A binder for this site on bacterial small ribosomal subunit protein bS16 faces a mixed surface: exposed strands carry aromatic and other nonpolar side chains among charges of both signs. It has to cover the greasy patches while leaving each nearby charge either a partner or access to water.

Target sequence: MAVKIRMKRMGKKKKPFYRIVVADARAPRDGKFIEEVGFYNPCQEPVELKLDAEAIQGWIKNGAKPTDTVAALLKKENIIG

Starting nanobody sequence: QVQLQESGGGLVQAGGSLRLSCAASGSSIKNSPVGWYRQAPGKQRELVAAIFRRGGIVYANSVKGRFTISRDNAANTVYLQMNSLKPEDTAVYYCNVMAVDDDGGADDYWGQGTQVTVSS

The two are predicted to dock like this:
Amino acid sequence: MAVKIRMKRMGKKKKPFYRIVVADARAPRDGKFIEEVGFYNPCQEPVELKLDAEAIQGWIKNGAKPTDTVAALLKKENIIG
Amino acid sequence: QVQLQESGGGLVQAGGSLRLSCAASGSSIKNSPVGWYRQAPGKQRELVAAIFRRGGIVYANSVKGRFTISRDNAANTVYLQMNSLKPEDTAVYYCNVMAVDDDGGADDYWGQGTQVTVSS
Repeated sequence: MAVKIRMKRMGKKKKPFYRIVVADARAPRDGKFIEEVGFYNPCQEPVELKLDAEAIQGWIKNGAKPTDTVAALLKKENIIG
Repeated sequence: QVQLQESGGGLVQAGGSLRLSCAASGSSIKNSPVGWYRQAPGKQRELVAAIFRRGGIVYANSVKGRFTISRDNAANTVYLQMNSLKPEDTAVYYCNVMAVDDDGGADDYWGQGTQVTVSS
């Protein structure tokens, strides 16, 4: 069973605002999740990015896989290499 | 099942303060992630402040330094202290609690919202 760290859209499609969540990979993107670990608003200037780094690192250590988009954000914030 | 009731909104002059409350019933919100969001007319709902499951606190850039989120586990209540209010803070404010449901996943519970109007 795969656990992912992925974005869950909260805003409208044209003005997205995201929660960054840990979820079962089989769960719908906008469905239930295990834990919320961040918030990302790409429509703000400057961009709003709030991450629970300790929780994220713990989940990754236990085998959770960030999506490509989330991984890029984590690298930007020096949470992963 | 969690039911959430916001209160404390109202009309206030710019520079003033309000304290919002979110009383939870049905289940304890101890150790649940909680948050405050807001939605102005014609805009999408946006984050104001949140407490992560592990205790970390975050604020939207627009309210940092002016707003304080807190919770009282004994009262099963979440608070938002809003200082130095500005007209752009005008919105309906919603409480959010993420509670684990019967199948082990977390899902959102939302209050009905409380209106905050800041006049210039």

All structures and binding changes here come from computation, and none has been seen in an experiment. Residues are numbered sequentially along each chain, without an antibody numbering scheme. Each step alters the incumbent, the best design so far.

Problem: What does phenylalanine 52 to leucine, in the binder's CDR2 loop, do?

Solution: Computed binding goes down sharply. The ring lies across target Glu36, Val37, Gly38, Phe39 and Asp52, whereas the variant has no reliable pose. Leucine is also hydrophobic, but may be too small to replace that broad, flat surface.

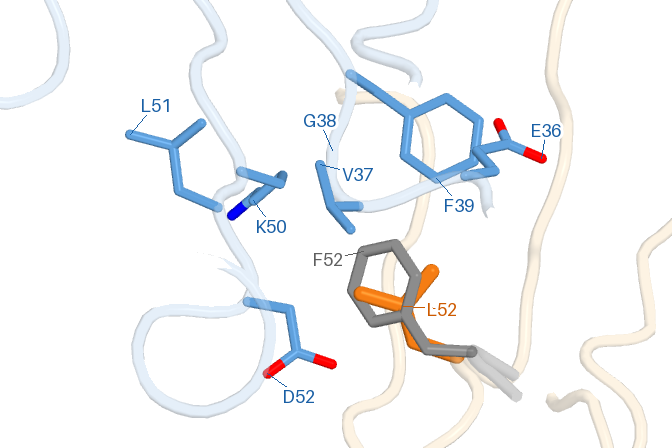
Phenylalanine 52 to leucine, with the old side chain gray, the new one orange and target residues, including Glu36 through Phe39, blue. Dashes in these pictures mark polar contacts in a single prediction; a bond that most other predictions lack is treated as absent in the text.

Problem: How does aspartate 108 to arginine, in CDR3, fare?

Solution: It sends computed binding far down. The aspartate forms a salt bridge with target Arg19. The variant cannot be placed with confidence, plausibly because a pair of opposite charges becomes a pair of positive ones.

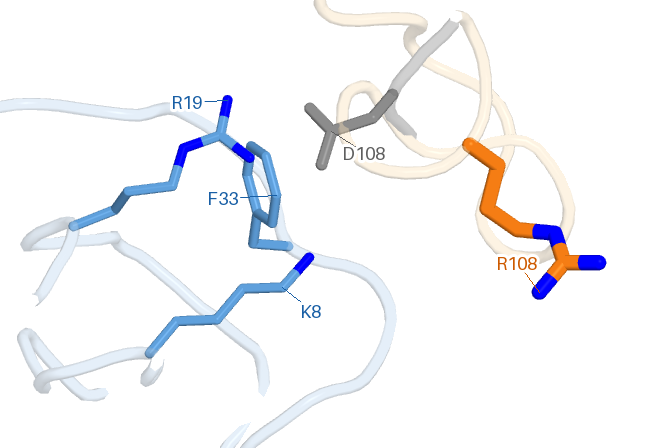
Aspartate 108 to arginine, overlaid on the earlier pose near target Lys8, Arg19 and Phe33.

Problem: What follows from tyrosine 59 to tryptophan, in CDR2?

Solution: Computed binding goes down, and the pose becomes uncertain. Binder Tyr59 hydrogen-bonds to target Lys50 through its backbone, which tryptophan shares, so that contact does not explain the loss.

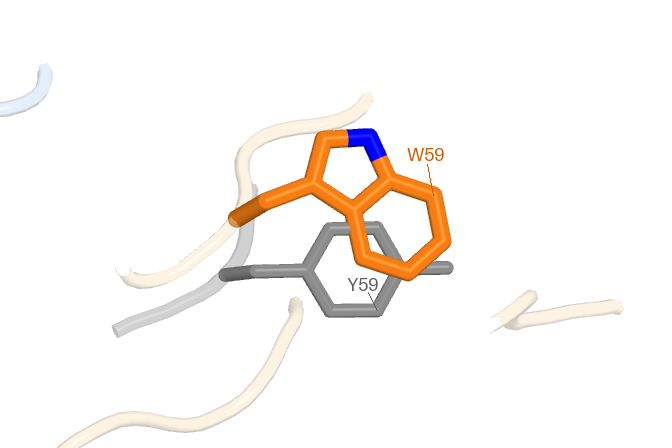
Tyrosine 59 to tryptophan, with no target residue near enough to draw.

Problem: What if CDR2 takes phenylalanine 52 to isoleucine, arginine 53 to aspartate and tyrosine 59 to proline together?

Solution: Down goes computed binding, with no dependable pose. The binder loses its ring at 52, puts an acid where Arg53 pairs with target Glu35, and constrains the backbone that bonds to target Lys50. Any of these could contribute.

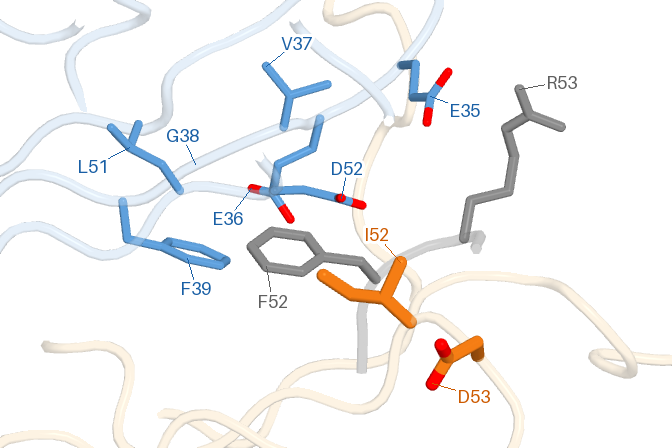
Phenylalanine 52 to isoleucine and arginine 53 to aspartate, overlaid on the earlier pose beside target Glu35 through Phe39.

Problem: What comes of proline 33 to threonine, in CDR1?

Solution: Computed binding goes up, and this variant becomes the incumbent. Proline makes no lasting contact, while threonine rests against target Glu36, where a small side chain with a hydroxyl plausibly suits the polar surroundings. Elsewhere, binder Phe52 gains contact with target Leu51, and binder Met98 leaves target Arg19.

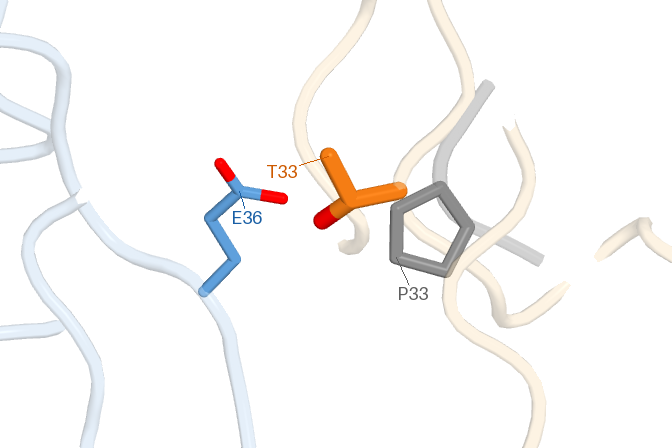
Proline 33 to threonine beside target Glu36.

Problem: How do tyrosine 59 to glutamate in CDR2, and asparagine 96 to glutamine and aspartate 107 to tyrosine in CDR3, fare together?

Solution: They move computed binding up, and all are carried forward. Binder Asp107 only grazes target Lys32, but Tyr107 lies against both it and Gly31; a ring can cover the hydrocarbon stem of a lysine. Positions 59 and 96 lose their hydrogen bonds to target Lys50 and Arg19, respectively. The new packing may outweigh those losses, though no substitution is isolated.

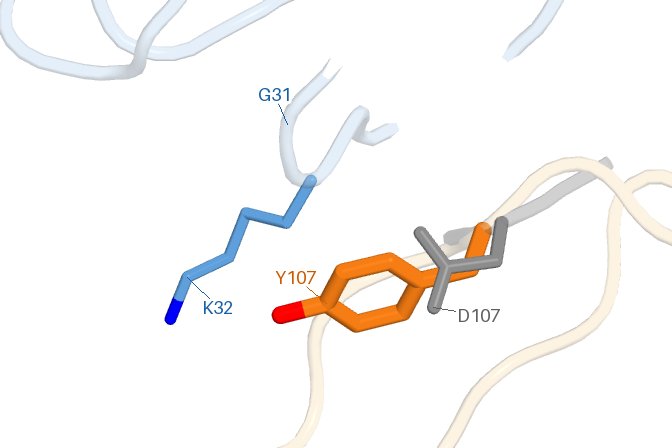
Aspartate 107 to tyrosine beside target Gly31 and Lys32.

Problem: What happens with alanine 50 to methionine and phenylalanine 52 to isoleucine in CDR2, plus glycine 105 to phenylalanine in CDR3?

Solution: Computed binding goes a long way down, leaving no trustworthy pose. Binder Ala50 already touches target Phe39, and Gly105 skims target Lys32 and Phe33, so larger residues might crowd either spot. Removing the Phe52 ring is another possible cause.

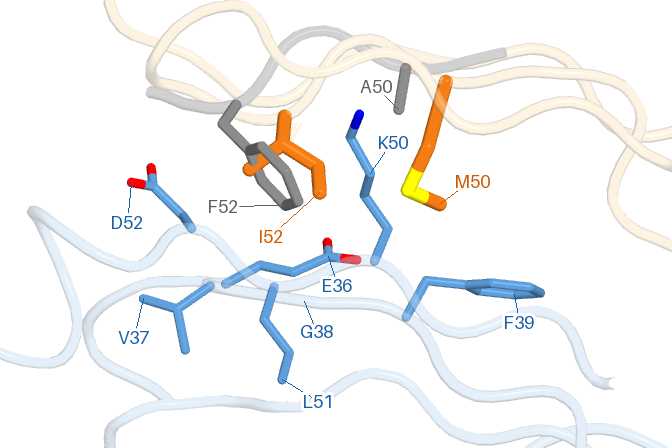
Phenylalanine 52 to isoleucine and alanine 50 to methionine near target Val37, Gly38 and Phe39.

Problem: And phenylalanine 52 to lysine with aspartate 108 to glutamate?

Solution: The pair drives computed binding steeply down, and the variant's placement is unresolved. Lysine brings a flexible, charged chain to the strand the ring covers. Glutamate keeps the charge that pairs with target Arg19 but adds length, and its separate effect is unknown.

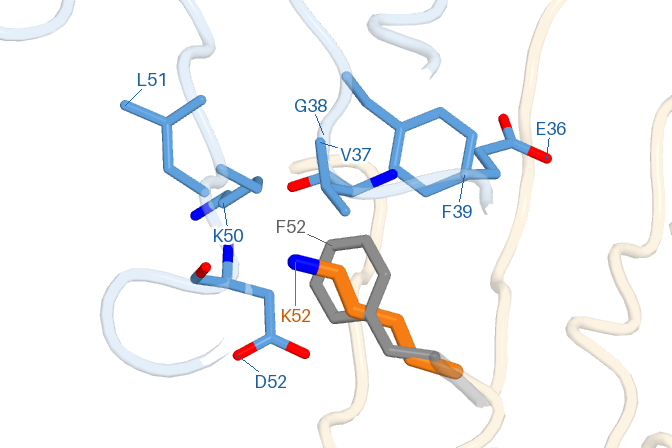
Phenylalanine 52 to lysine, overlaid on the earlier pose near target Glu36 through Phe39.

Problem: Where do threonine 33 to aspartate, glutamine 96 to asparagine and tyrosine 107 to aspartate lead?

Solution: Computed binding goes down heavily, and no convincing pose emerges. In the incumbent, Thr33 touches target Glu36 and hydrogen-bonds to its backbone, so an aspartate there may be repelled. The other substitutions restore starting residues, removing the ring that covers target Gly31 and Lys32.

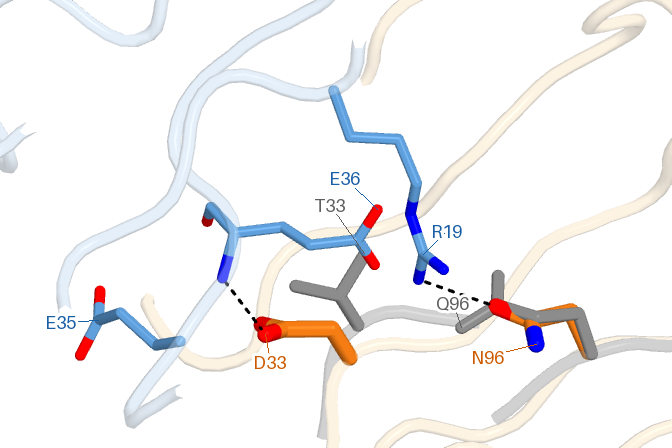
Threonine 33 to aspartate and glutamine 96 to asparagine near target Arg19, Glu35 and Glu36.

Problem: What is the effect of glutamate 59 to arginine with methionine 98 to leucine, in CDR2 and CDR3 respectively?

Solution: Computed binding ends up far down. Position 59 only brushes target Lys50 with either charge. Binder Met98 spans target Phe33, Glu35 and Glu36, whereas leucine reaches just Glu36, and framework contacts with target Met10, Gly11 and Phe17 disappear. Shorter reach may matter, as may a positive charge near Lys50.

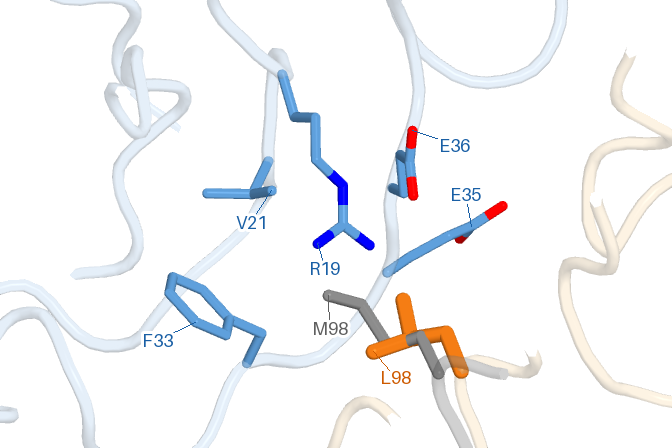
Methionine 98 to leucine among target Phe33, Glu35 and Glu36.

Problem: How does the design respond to arginine 53 to isoleucine and tyrosine 107 to lysine?

Solution: Its computed binding goes down. Isoleucine still touches target Glu35 but cannot form arginine's salt bridge. Binder Lys107 keeps none of tyrosine's steady contacts, perhaps because target Lys32 carries the same charge.

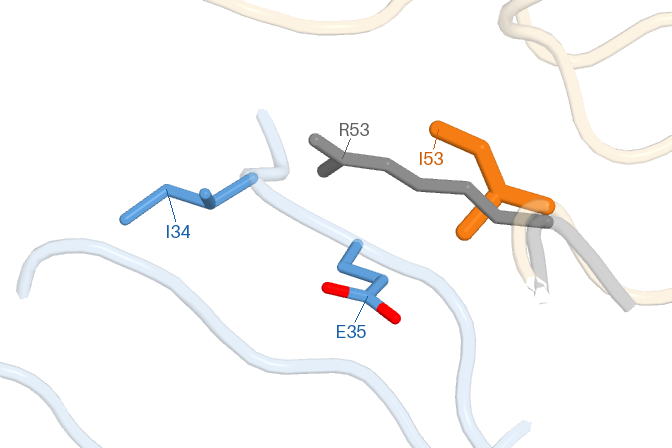
Arginine 53 to isoleucine beside target Ile34 and Glu35.

Problem: What about glycine 56 to valine in CDR2 and alanine 106 to serine in CDR3?

Solution: Computed binding goes up, and both join the incumbent. Valine reaches target Lys50 and Asp52, where glycine offers no side chain. Serine keeps the backbone pairing with target Phe33 and trades alanine's packing for a hydrogen bond to the backbone of target Ile34. Either may help, although some binder contacts with target Met10, Phe17 and Phe39 are lost.

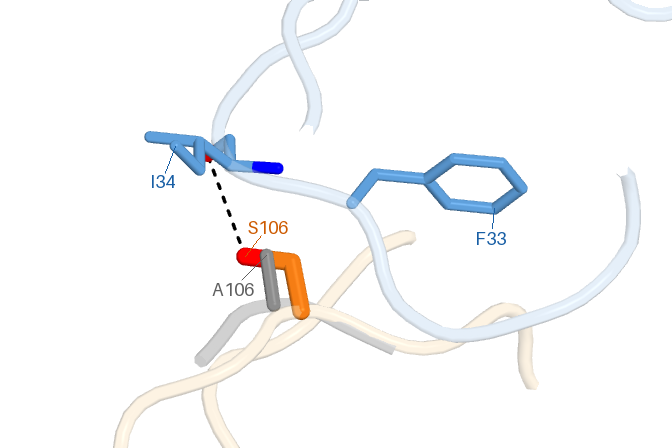
Alanine 106 to serine beside target Phe33 and Ile34.

Problem: What results from methionine 98 to isoleucine with tyrosine 107 to aspartate?

Solution: This takes computed binding down. Isoleucine preserves the contacts with target Phe33 and Glu36, but aspartate scarcely reaches target Lys32. The missing ring is a plausible cause, though contacts also shift elsewhere, including binder Thr33 leaving target Glu36.

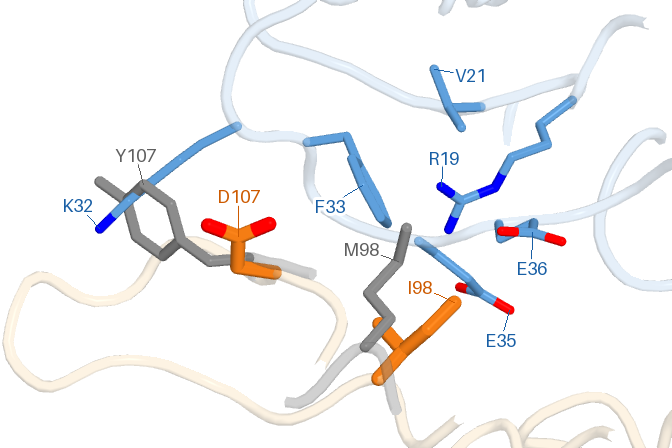
Methionine 98 to isoleucine and tyrosine 107 to aspartate near target Lys32, Phe33 and Glu36.

Problem: What if CDR3 combines aspartate 102 to tyrosine with tyrosine 107 to aspartate?

Solution: Again computed binding goes down. Neither residue at 102 engages the target steadily. Binder Asp107 touches target Lys32 and even forms a salt bridge, but binder Val56 loses target Lys50, and binder Ser106 its bond to target Ile34. An added charge pair does not guarantee a better interface.

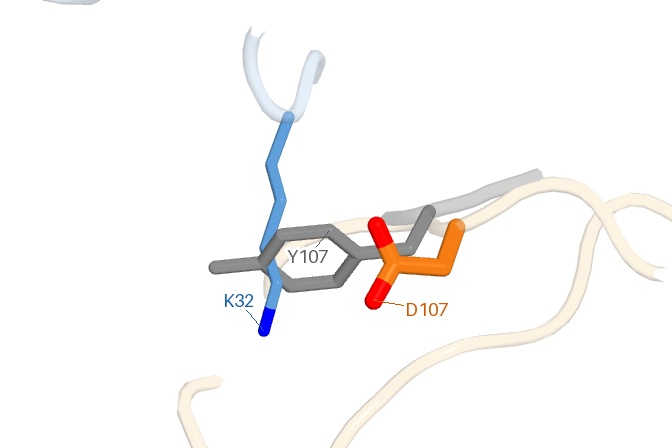
Tyrosine 107 to aspartate beside target Lys32.

Problem: How does phenylalanine 52 to leucine fare alongside glutamate 59 to tyrosine?

Solution: Computed binding goes down by a wide margin. The ring covers target Glu36, Val37 and Gly38, while leucine touches Val37 and Phe39. Position 59 moves from no stable contact to a faint one with target Lys50. The result echoes the earlier step with leucine alone, suggesting that ring shape matters.

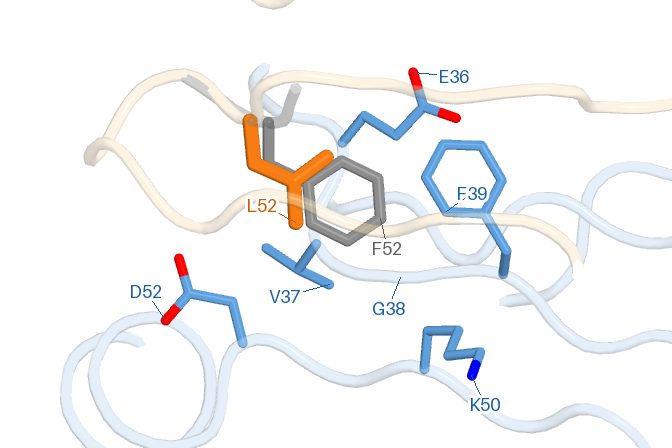
Phenylalanine 52 to leucine near target Glu36 through Phe39.

Problem: What do serine 28 to glycine in CDR1, methionine 98 to isoleucine and glycine 105 to tyrosine do together?

Solution: Computed binding holds roughly level, so the incumbent stays. Position 28 has no steady contact either way, and Ile98 retains target Phe33 and Glu36. Binder Tyr105 adds packing against target Lys32 and Ile34, possibly offset by contacts lost at binder Thr33, Val56 and Asn61.

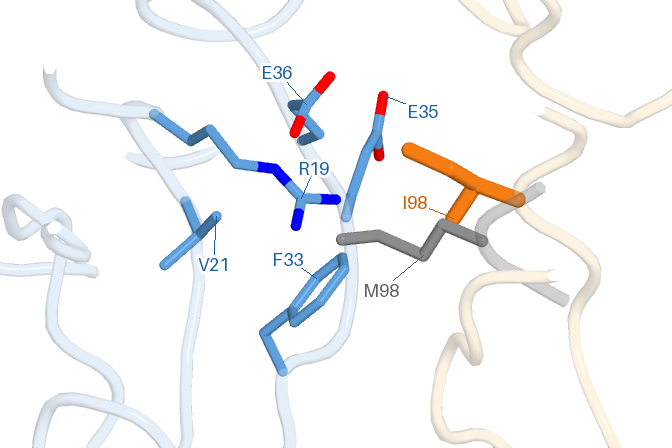
Methionine 98 to isoleucine near target Phe33, Glu35 and Glu36.

The best design overall carries proline 33 to threonine, glycine 56 to valine, tyrosine 59 to glutamate, asparagine 96 to glutamine, alanine 106 to serine and aspartate 107 to tyrosine. Its computed binding is far above that of the start, and its interface is predicted with moderate confidence.

Final sequence: QVQLQESGGGLVQAGGSLRLSCAASGSSIKNSTVGWYRQAPGKQRELVAAIFRRGVIVEANSVKGRFTISRDNAANTVYLQMNSLKPEDTAVYYCQVMAVDDDGGSYDYWGQGTQVTVSS

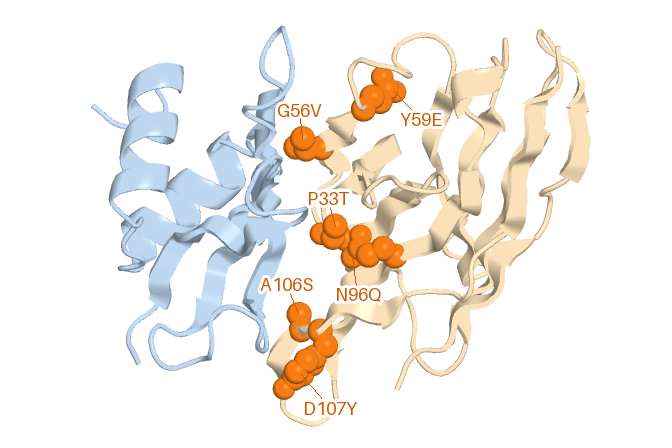
The whole final complex, with the target pale blue, the binder pale orange and side chains that differ from the start as orange spheres.

The predictions favor a binder that covers the target from Lys32 to Phe39. That means phenylalanine at binder position 52, tyrosine at 107 against target Lys32, and methionine at 98 over target Phe33 and Glu36, with isoleucine apparently tolerated. Threonine is favored at 33, while valine at 56 and hydrogen-bonding serine at 106 are supported as a pair. Binder framework residues Tyr37, Leu47 and Trp110 cover target Phe17, Phe39 and Met10, although no step tests them.

Around that packing, the predictions favor matched charges: binder Arg53 and Arg54 by target Glu35, Asp103 by target Lys32, and Asp108 by target Arg19. They most directly disfavor leucine at 52, arginine at 108 and tryptophan at 59. On the weaker evidence of combined substitutions, they also disfavor isoleucine or lysine at 52, acids at 33 or 53, leucine at 98, and either charge in place of the ring at 107.